Engineer: The target is the small ribosomal subunit protein uS17m from Schizosaccharomyces, with this sequence: MKLNYVGIVISRAMPKTAKVRVAKEKFHPVVKKYVTQYQNYMVQDDLNCNVGDAVTIQPCRPRSATKRFEIIKILSTANRMSPASEISKE

The starting binder is a nanobody, numbered sequentially along its chain: QVQLQESGGGLVQPGGSLRLSCAASGSDFSRVFLGWYRQAPGKQREPVAISISEGDTIYAEPVKGRFTISRDNAQNKVYLQMNSLKPEDTAVYYCWLLDYITAEESWGQGTQVTVSS

Folding the sequences together gives this model.
Amino acid sequence: MKLNYVGIVISRAMPKTAKVRVAKEKFHPVVKKYVTQYQNYMVQDDLNCNVGDAVTIQPCRPRSATKRFEIIKILSTANRMSPASEISKE
Amino acid sequence: QVQLQESGGGLVQPGGSLRLSCAASGSDFSRVFLGWYRQAPGKQREPVAISISEGDTIYAEPVKGRFTISRDNAQNKVYLQMNSLKPEDTAVYYCWLLDYITAEESWGQGTQVTVSS
């Protein structure tokens, strides 16, 4: 079971660290429907992402008191140069 | 399947303005990230402006103060107002949508913006 979140990199003020704003759905028991909540995570960034990148983060070994997630994939910049080239150049 | 269609690209002189539009079908905007990416010749596709939610936007540094993203959730459209255009803004601009529940991306086919005197 994976606890992966999807978010947008909103800042990179420190080396190898990104702040990622994650959109989550939470079931609200009073109104009996899902609502979106946003939360910021300080994450390990070994992929050198840019502000504005969409990323997937997952739990990792604690890197500091607040840094317990890491970026595992940059969603929006990968493999969009050419669909035909992507297939042939795997 | 979400389908995205861009419009509004073209040739414009430096200092000019263009407004890009993107119409979406097959999804509503209630639970998605929306945005615009661009790809200049020989470069990787890069984010330009991202709408995390209504009123929560992220801009790439080169475009801050010049570009404005907006969304119209009732009509399933997203816009990019581009002012004070420069030659370095020349690129194919792509409308982008990410369903953050499924992690599925959708892309438009792209619209060419050329800034040249």

How does it sit?

Analyst: It lies across the target's strands. Binder Phe33 covers target Val6, Gly7, Ile8 and Ala23, with CDR2 beside it around target Ile8, Ile10, Arg21 and Tyr38. CDR3 stretches from target Glu25 and Thr36 to Leu75 and Ser76. All structures and binding effects here are computed, not measured, being judgments of a predicted interface.

Engineer: With that design as the template, the first trial is Asp56Glu/Leu98Phe. Asp56 forms a salt bridge with target Arg21, and Leu98 touches target Val6 and Leu75. Is the predicted binding weaker?

Analyst: No, it is about unchanged, so the template stays. Glu56 keeps the bridge, and Phe98 adds target Ala54 to the leucine's contacts. Both replacements preserve the local chemistry, which may explain the tolerance.

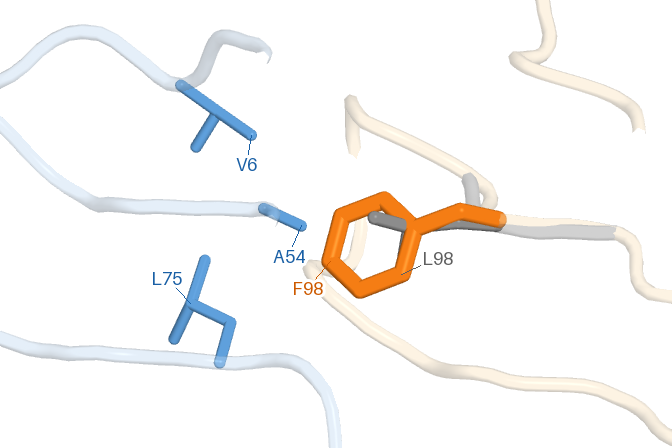
Leu98Phe near target Val6, Ala54 and Leu75, with the old binder laid onto the new pose; close-ups show old side chains gray, new ones orange and target residues blue. Dashes in these pictures mark polar contacts in a single prediction; some don't hold up in repeat predictions, and the text doesn't count them.

Engineer: Next is Ser30Asp/Tyr59Ile/Tyr100Trp. Ser30 and Tyr59 have no steady contacts, while Tyr100 lies against target Val6, Ala23 and Thr36, hydrogen bonding to the last. Does the modelled hold loosen?

Analyst: No, it is predicted to tighten, and this becomes the template. The pose shifts. Trp100 gives up the hydrogen bond but extends to target Lys24 and Glu25, Asp30 bonds through its backbone to target Thr36, and Ile59 makes no steady contact. The broader ring plausibly covers this patch better, though the three replacements share the credit.

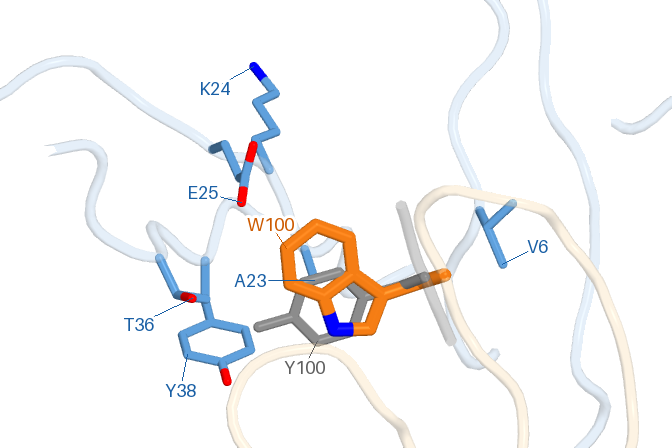
Tyr100Trp among target Val6, Ala23, Lys24, Glu25, Thr36 and Tyr38.

Engineer: Then comes Phe33His/Asp56Gly/Ser106Phe. Phe33 covers the patch around target Ile8, Asp56 pairs with target Arg21, and Ser106 has no regular partner. Which way does the computed affinity move?

Analyst: Sharply downward in the prediction. No reliable pose emerges, so there are no new contacts to read. Making a hydrophobic contact more polar while deleting a salt bridge could account for it.

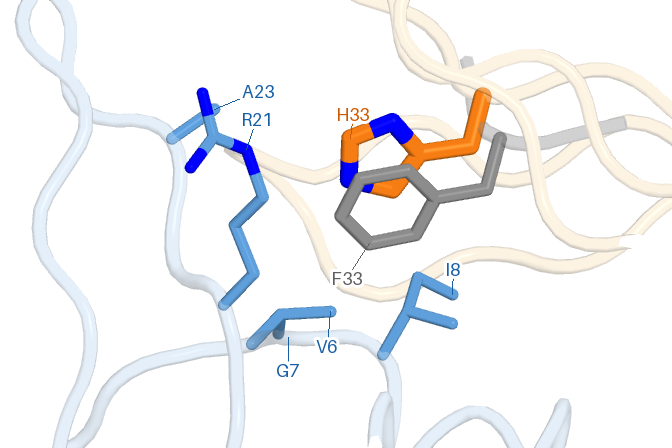
Phe33His with target Val6, Gly7, Ile8, Arg21 and Ala23.

Engineer: In Ser53Thr/Leu98Gly, the serine rests on target Tyr38 and the leucine on target Val6 and Leu75. What happens to recognition?

Analyst: It is predicted to suffer. Thr53 still meets the tyrosine, but Gly98 has no side chain to reach its old partners. The pose moves, and binder Asp30 loses its backbone bond. The missing hydrophobic bulk is the likelier cause.

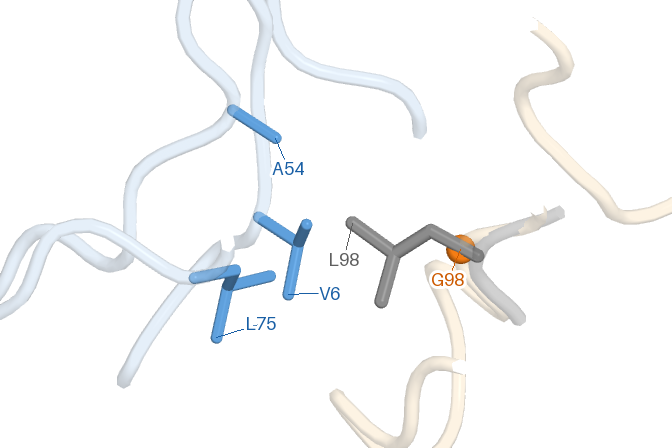
Leu98Gly beside target Val6, Ala54 and Leu75.

Engineer: Phe33His/Glu105Tyr again changes the ring over target Val6, Gly7, Ile8 and Ala23, along with a glutamate that now only grazes target Leu75 and Ser76. Is this a weaker binder?

Analyst: Yes, weaker by prediction. In a shifted pose, Tyr105 leans on target Leu75, but His33 retains only target Ile8. A smaller, more polar ring seems a poor match for that nonpolar surface.

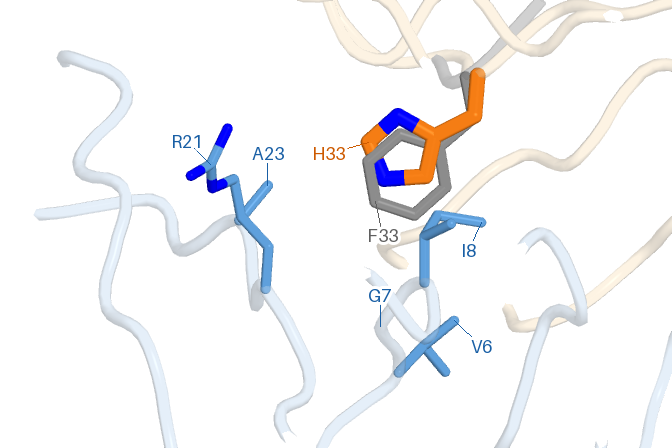
Phe33His near target Val6, Gly7, Ile8, Arg21 and Ala23.

Engineer: Consider Ile58Met/Ile101Leu/Glu105Ser. Ile58 touches target Ile10, Ile101 touches target Glu25, and Glu105 skims target Leu75 and Ser76. Is the hold reduced?

Analyst: No, the modelled hold is firmer, making this the template. Met58 keeps target Ile10 and adds Met81, Ser82 and Pro83 near the target's C-terminus. Leu101 makes a backbone hydrogen bond to target Lys2, and Ser105 has no lasting contact. Methionine's long, flexible side chain may help bridge the two target segments, though its effect is not isolated.

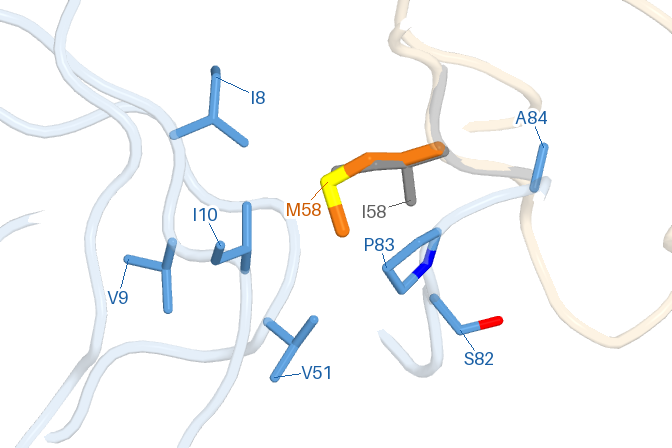
Ile58Met with target Ile8, Val9, Ile10, Val51, Ser82, Pro83 and Ala84, the old binder laid onto the new pose.

Engineer: Now Phe33Thr/Ile52Val/Leu98Phe. Phe33 has its usual patch, Ile52 contacts target Ile8, Arg21 and Tyr38, and Leu98 sits on target Leu75. Where does affinity go?

Analyst: The expected affinity falls steeply, and no dependable pose is found. Phe98 was tolerated on the starting design, so suspicion falls on shrinking the two side chains that meet target Ile8.

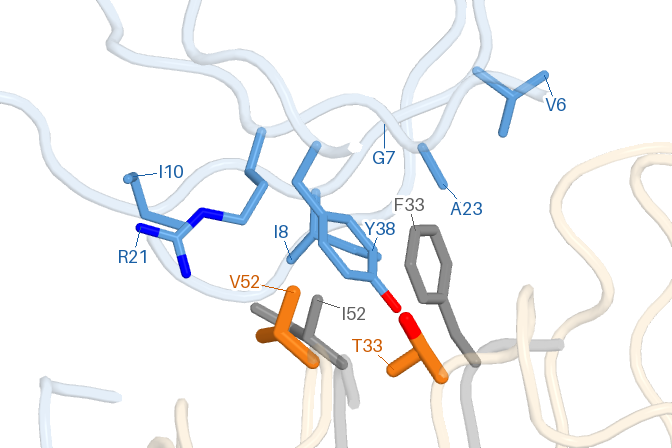
Ile52Val and Phe33Thr with target Val6, Gly7, Ile8, Ile10, Arg21, Ala23 and Tyr38.

Engineer: How does recognition respond to Phe33Ser/Ile50Thr/Leu98Phe? The original residues touch, respectively, the target's Ile8 patch, Met81 and Leu75.

Analyst: Predicted recognition suffers badly, again without a trustworthy pose. Serine and threonine put small hydroxyl-bearing groups where hydrophobic side chains were, probably leaving nonpolar target surface uncovered.

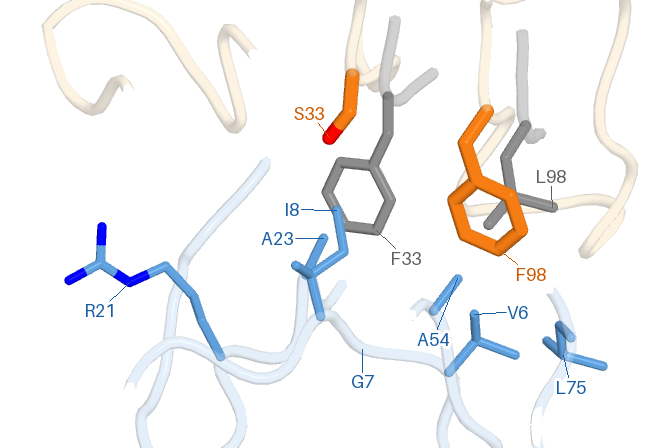
Phe33Ser and Leu98Phe with target Val6, Gly7, Ile8, Arg21, Ala23, Ala54 and Leu75.

Engineer: Phe33Met/Ser53Tyr changes the ring on the target's Ile8 patch and the serine against target Tyr38. Does binding weaken?

Analyst: Yes, the prediction is much weaker. Met33 reaches target Ile8 and Ala54 but misses Val6, Gly7 and Ala23. Tyr53 stays on target Tyr38, while binder Trp100 loses target Lys24, Glu25 and Thr36. Hydrophobicity alone may not suffice at position 33, although the bulkier residue at 53 could also be responsible.

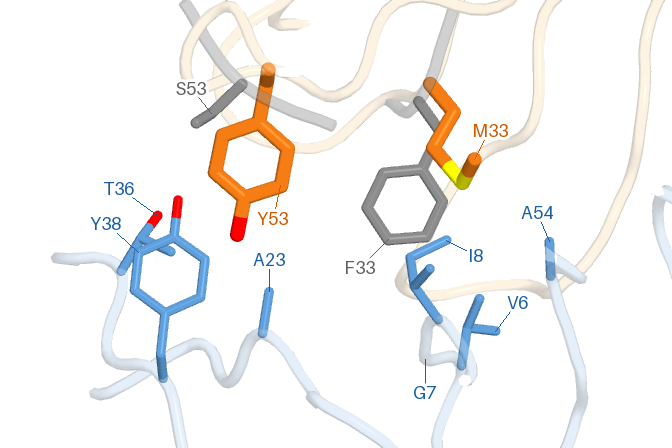
Phe33Met and Ser53Tyr with target Val6, Gly7, Ile8, Ala23, Thr36, Tyr38 and Ala54.

Engineer: Trp96Asn/Leu98Ile/Trp100Tyr is all in CDR3. Trp96 touches target Ala54, Leu98 touches target Leu75, and Trp100 spans target Val6, Ala23, Lys24, Glu25 and Thr36. Does the hold slacken?

Analyst: Yes, the computed hold is reduced. The pose shifts, with Asn96 just brushing target Ser76 and Ile98 meeting target Ala54 and Leu75. Tyr100 hydrogen bonds to target Glu25 and Thr36 but loses Lys24. Those bonds apparently fail to compensate for giving up two large rings.

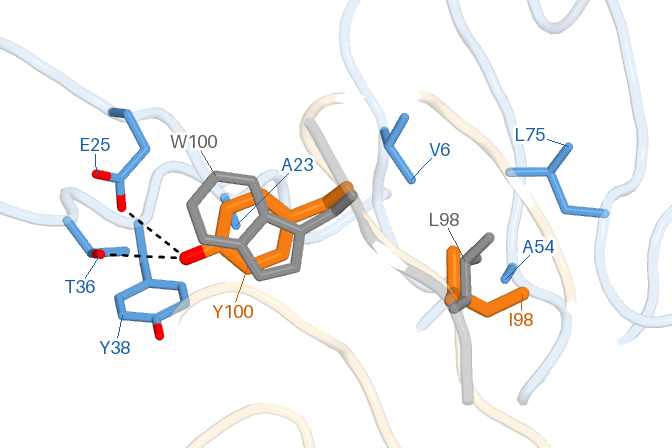
Trp100Tyr and Leu98Ile with target Val6, Ala23, Glu25, Thr36, Tyr38, Ala54 and Leu75.

Engineer: Take Asp30Thr/Phe33Leu/Met58Ile. Asp30's backbone bonds to target Thr36, Phe33 covers the target's Ile8 patch, and Met58 touches target Ile10 and Met81 through Pro83. Which direction does affinity take?

Analyst: Far downward, as modelled. Thr30 keeps the backbone bond, but Leu33 hardly reaches target Ile8. Ile58 gains that residue while losing target Ile10 and Pro83. Leucine probably cannot reproduce the flat face of phenylalanine, and the shorter reach at 58 may add to the loss.

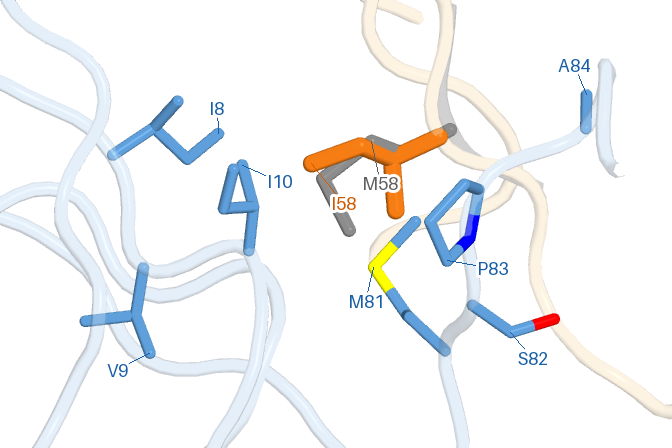
Met58Ile with target Ile8, Val9, Ile10, Met81, Ser82, Pro83 and Ala84.

Engineer: In Asp30His/Ser53Ile/Leu101Ile, Asp30 and Leu101 make backbone bonds to target Thr36 and Lys2 respectively, and Ser53 meets target Tyr38. What is the effect on recognition?

Analyst: It is predicted to be far poorer. His30 and Ile53 keep their predecessors' contacts, Ile101 swaps its bond for a glancing touch on target Glu25, and binder Ile52 loses target Tyr38. Crowding at 53 is possible, but these modest changes don't explain so large a drop.

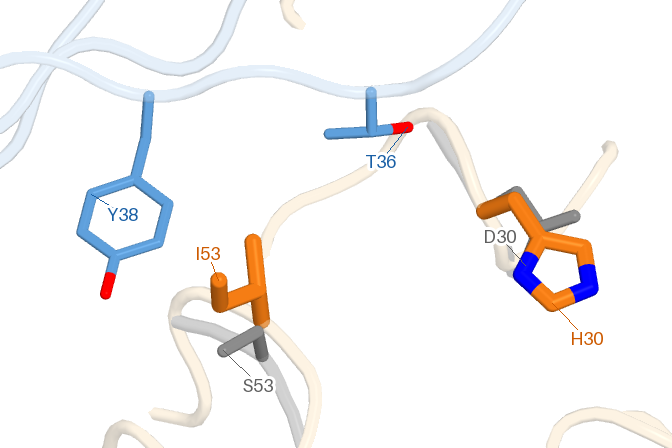
Asp30His and Ser53Ile beside target Thr36 and Tyr38.

Engineer: Next, Ile59Tyr/Trp100Tyr/Ser105Asp. In this template Ile59 shares a backbone hydrogen bond with target Ser82 and touches Ala84. Trp100 covers the patch around target Ala23, and Ser105 has no steady partner. Is the result a weaker binder?

Analyst: Yes, it is expected to be weaker. Tyr59 loses both contacts, and Asp105 only skims target Leu75 and Ser76. Tyr100 hydrogen bonds to target Thr36 but leaves Lys24 and Glu25. This again suggests that coverage at 100 outweighs a hydroxyl bond, though the loss at 59 may matter too.

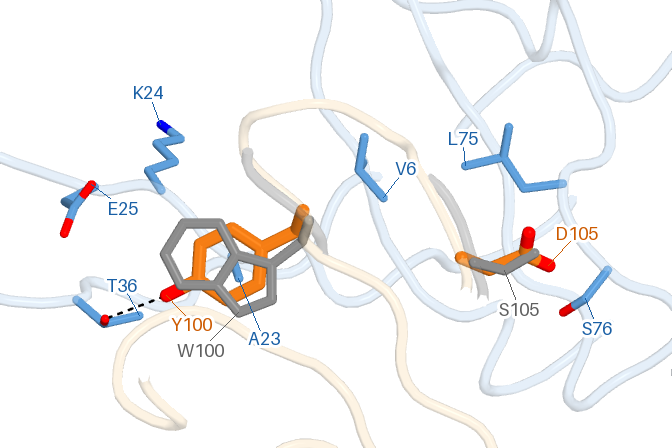
Trp100Tyr and Ser105Asp with target Val6, Ala23, Lys24, Glu25, Thr36, Leu75 and Ser76.

Engineer: What about Ile50Leu/Thr57Ser/Ile59Thr? Ile50 touches target Met81, while Thr57 and Ile59 pair backbone to backbone with target Ala84 and Ser82. Is the hold lessened?

Analyst: No, the predicted hold is essentially unaffected, and the template is kept. The pose changes: Leu50 meets target Gly52, Ser57 grazes target Lys89 and Glu90, and Thr59 pairs with the backbone of target Ser88. The target's tail seems able to pair in more than one way.

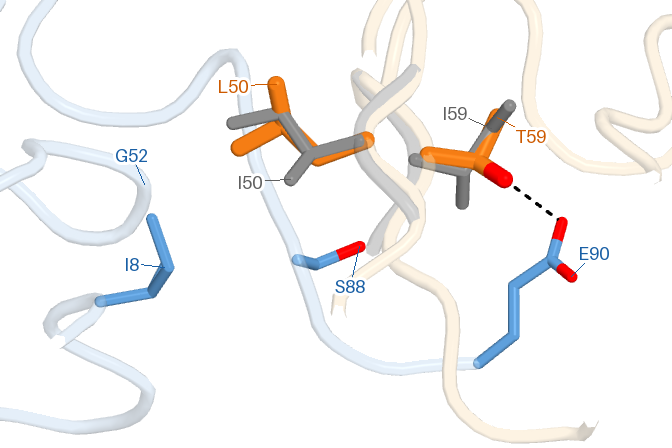
Ile59Thr and Ile50Leu with target Ile8, Gly52, Ser88 and Glu90, the old binder laid onto the new pose.

Engineer: Phe33Ile/Ile52His/Asp56Ser alters the ring on the target's Ile8 patch, the isoleucine touching target Ile8, Arg21 and Tyr38, and the aspartate bridging to target Arg21. How does affinity move?

Analyst: Strongly downward in the calculation. Ile33 and His52 each keep only target Ile8, and Ser56 makes no stable contact. Thinner packing and the lost charge pair probably both contribute.

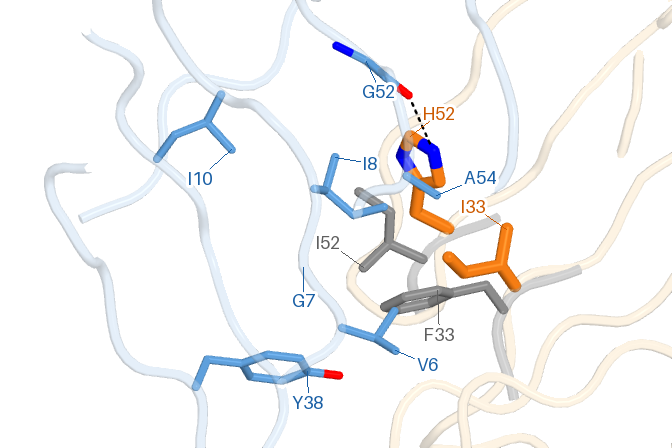
Phe33Ile and Ile52His with target Val6, Gly7, Ile8, Ile10, Tyr38, Gly52 and Ala54.

Engineer: With Arg31Lys/Gly55Arg, the arginine is now only just touching target Glu25, and the glycine has no regular contact. How does recognition fare?

Analyst: Predicted recognition improves greatly, and this becomes the template. Lys31 lies against target Glu25 and forms a salt bridge. Arg55 hydrogen bonds to target Ser88, and binder Asp56 gains target Ile87 and Ser88, although Leu101 loses its bond to target Lys2. A better-placed charge and a more secure target tail are both plausible reasons.

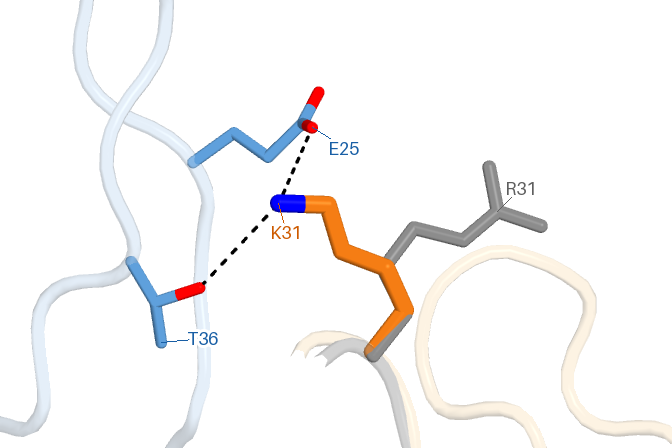
Arg31Lys beside target Glu25 and Thr36.

Engineer: In Ile52Lys/Met58Gln, Ile52 contacts target Ile8, Arg21 and Tyr38, and Met58 contacts target Ile10, Ser82 and Pro83. Does this weaken binding?

Analyst: Yes, it is predicted to be far weaker, with no credible pose. Both replacements bring polar groups to hydrophobic contacts, and lysine would probably place a positive charge near target Arg21.

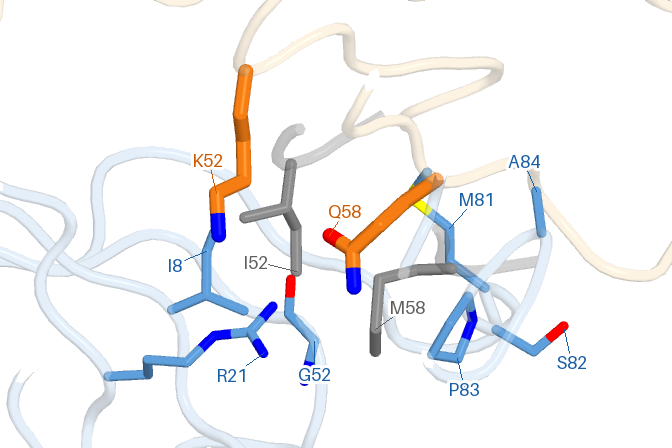
Met58Gln and Ile52Lys with target Ile8, Arg21, Gly52, Met81, Ser82, Pro83 and Ala84.

Engineer: Which design is best overall?

Analyst: The one carrying Ser30Asp/Arg31Lys/Gly55Arg/Ile58Met/Tyr59Ile/Tyr100Trp/Ile101Leu/Glu105Ser. Its interface is confidently modelled, and its predicted binding is far better than the starting design's. Its sequence is: QVQLQESGGGLVQPGGSLRLSCAASGSDFDKVFLGWYRQAPGKQREPVAISISERDTMIAEPVKGRFTISRDNAQNKVYLQMNSLKPEDTAVYYCWLLDWLTAESSWGQGTQVTVSS

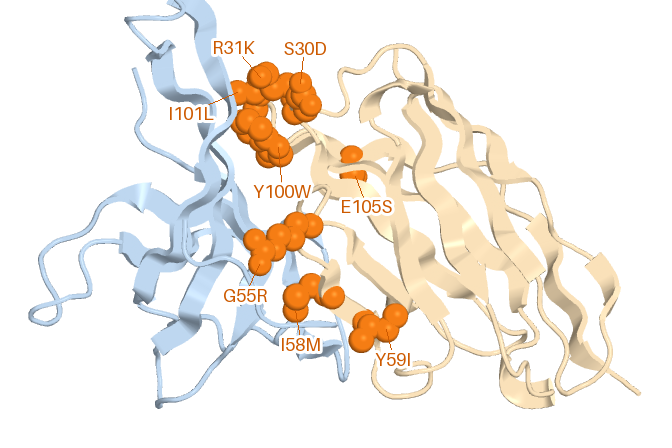
The whole final complex, target pale blue and binder pale orange, with side chains that differ from the start as orange spheres.

Engineer: So what does this target want from a binder?

Analyst: The predictions favor a hydrophobic center: Phe33 over target Val6, Gly7, Ile8 and Ala23, with Ile52 alongside and the broad Trp100 ring reaching target Lys24 and Glu25. They also favor hydrophobic bulk at 98 against target Leu75, and a long nonpolar Met58 between target Ile10 and Pro83.

Around that center, they favor Lys31 opposite target Glu25, an acidic residue at 56 opposite target Arg21, and Arg55 reaching target Ser88, with the binder's backbone at 57 and 59 pairing along the target's tail.

They argue against replacing Phe33, even with another hydrophobic residue, and against shrinking Ile52 or making it polar, stripping the side chain from 98, or enlarging Ser53. Since every trial combines replacements, these preferences are inferences, best supported where a pattern repeats, as it does at Phe33.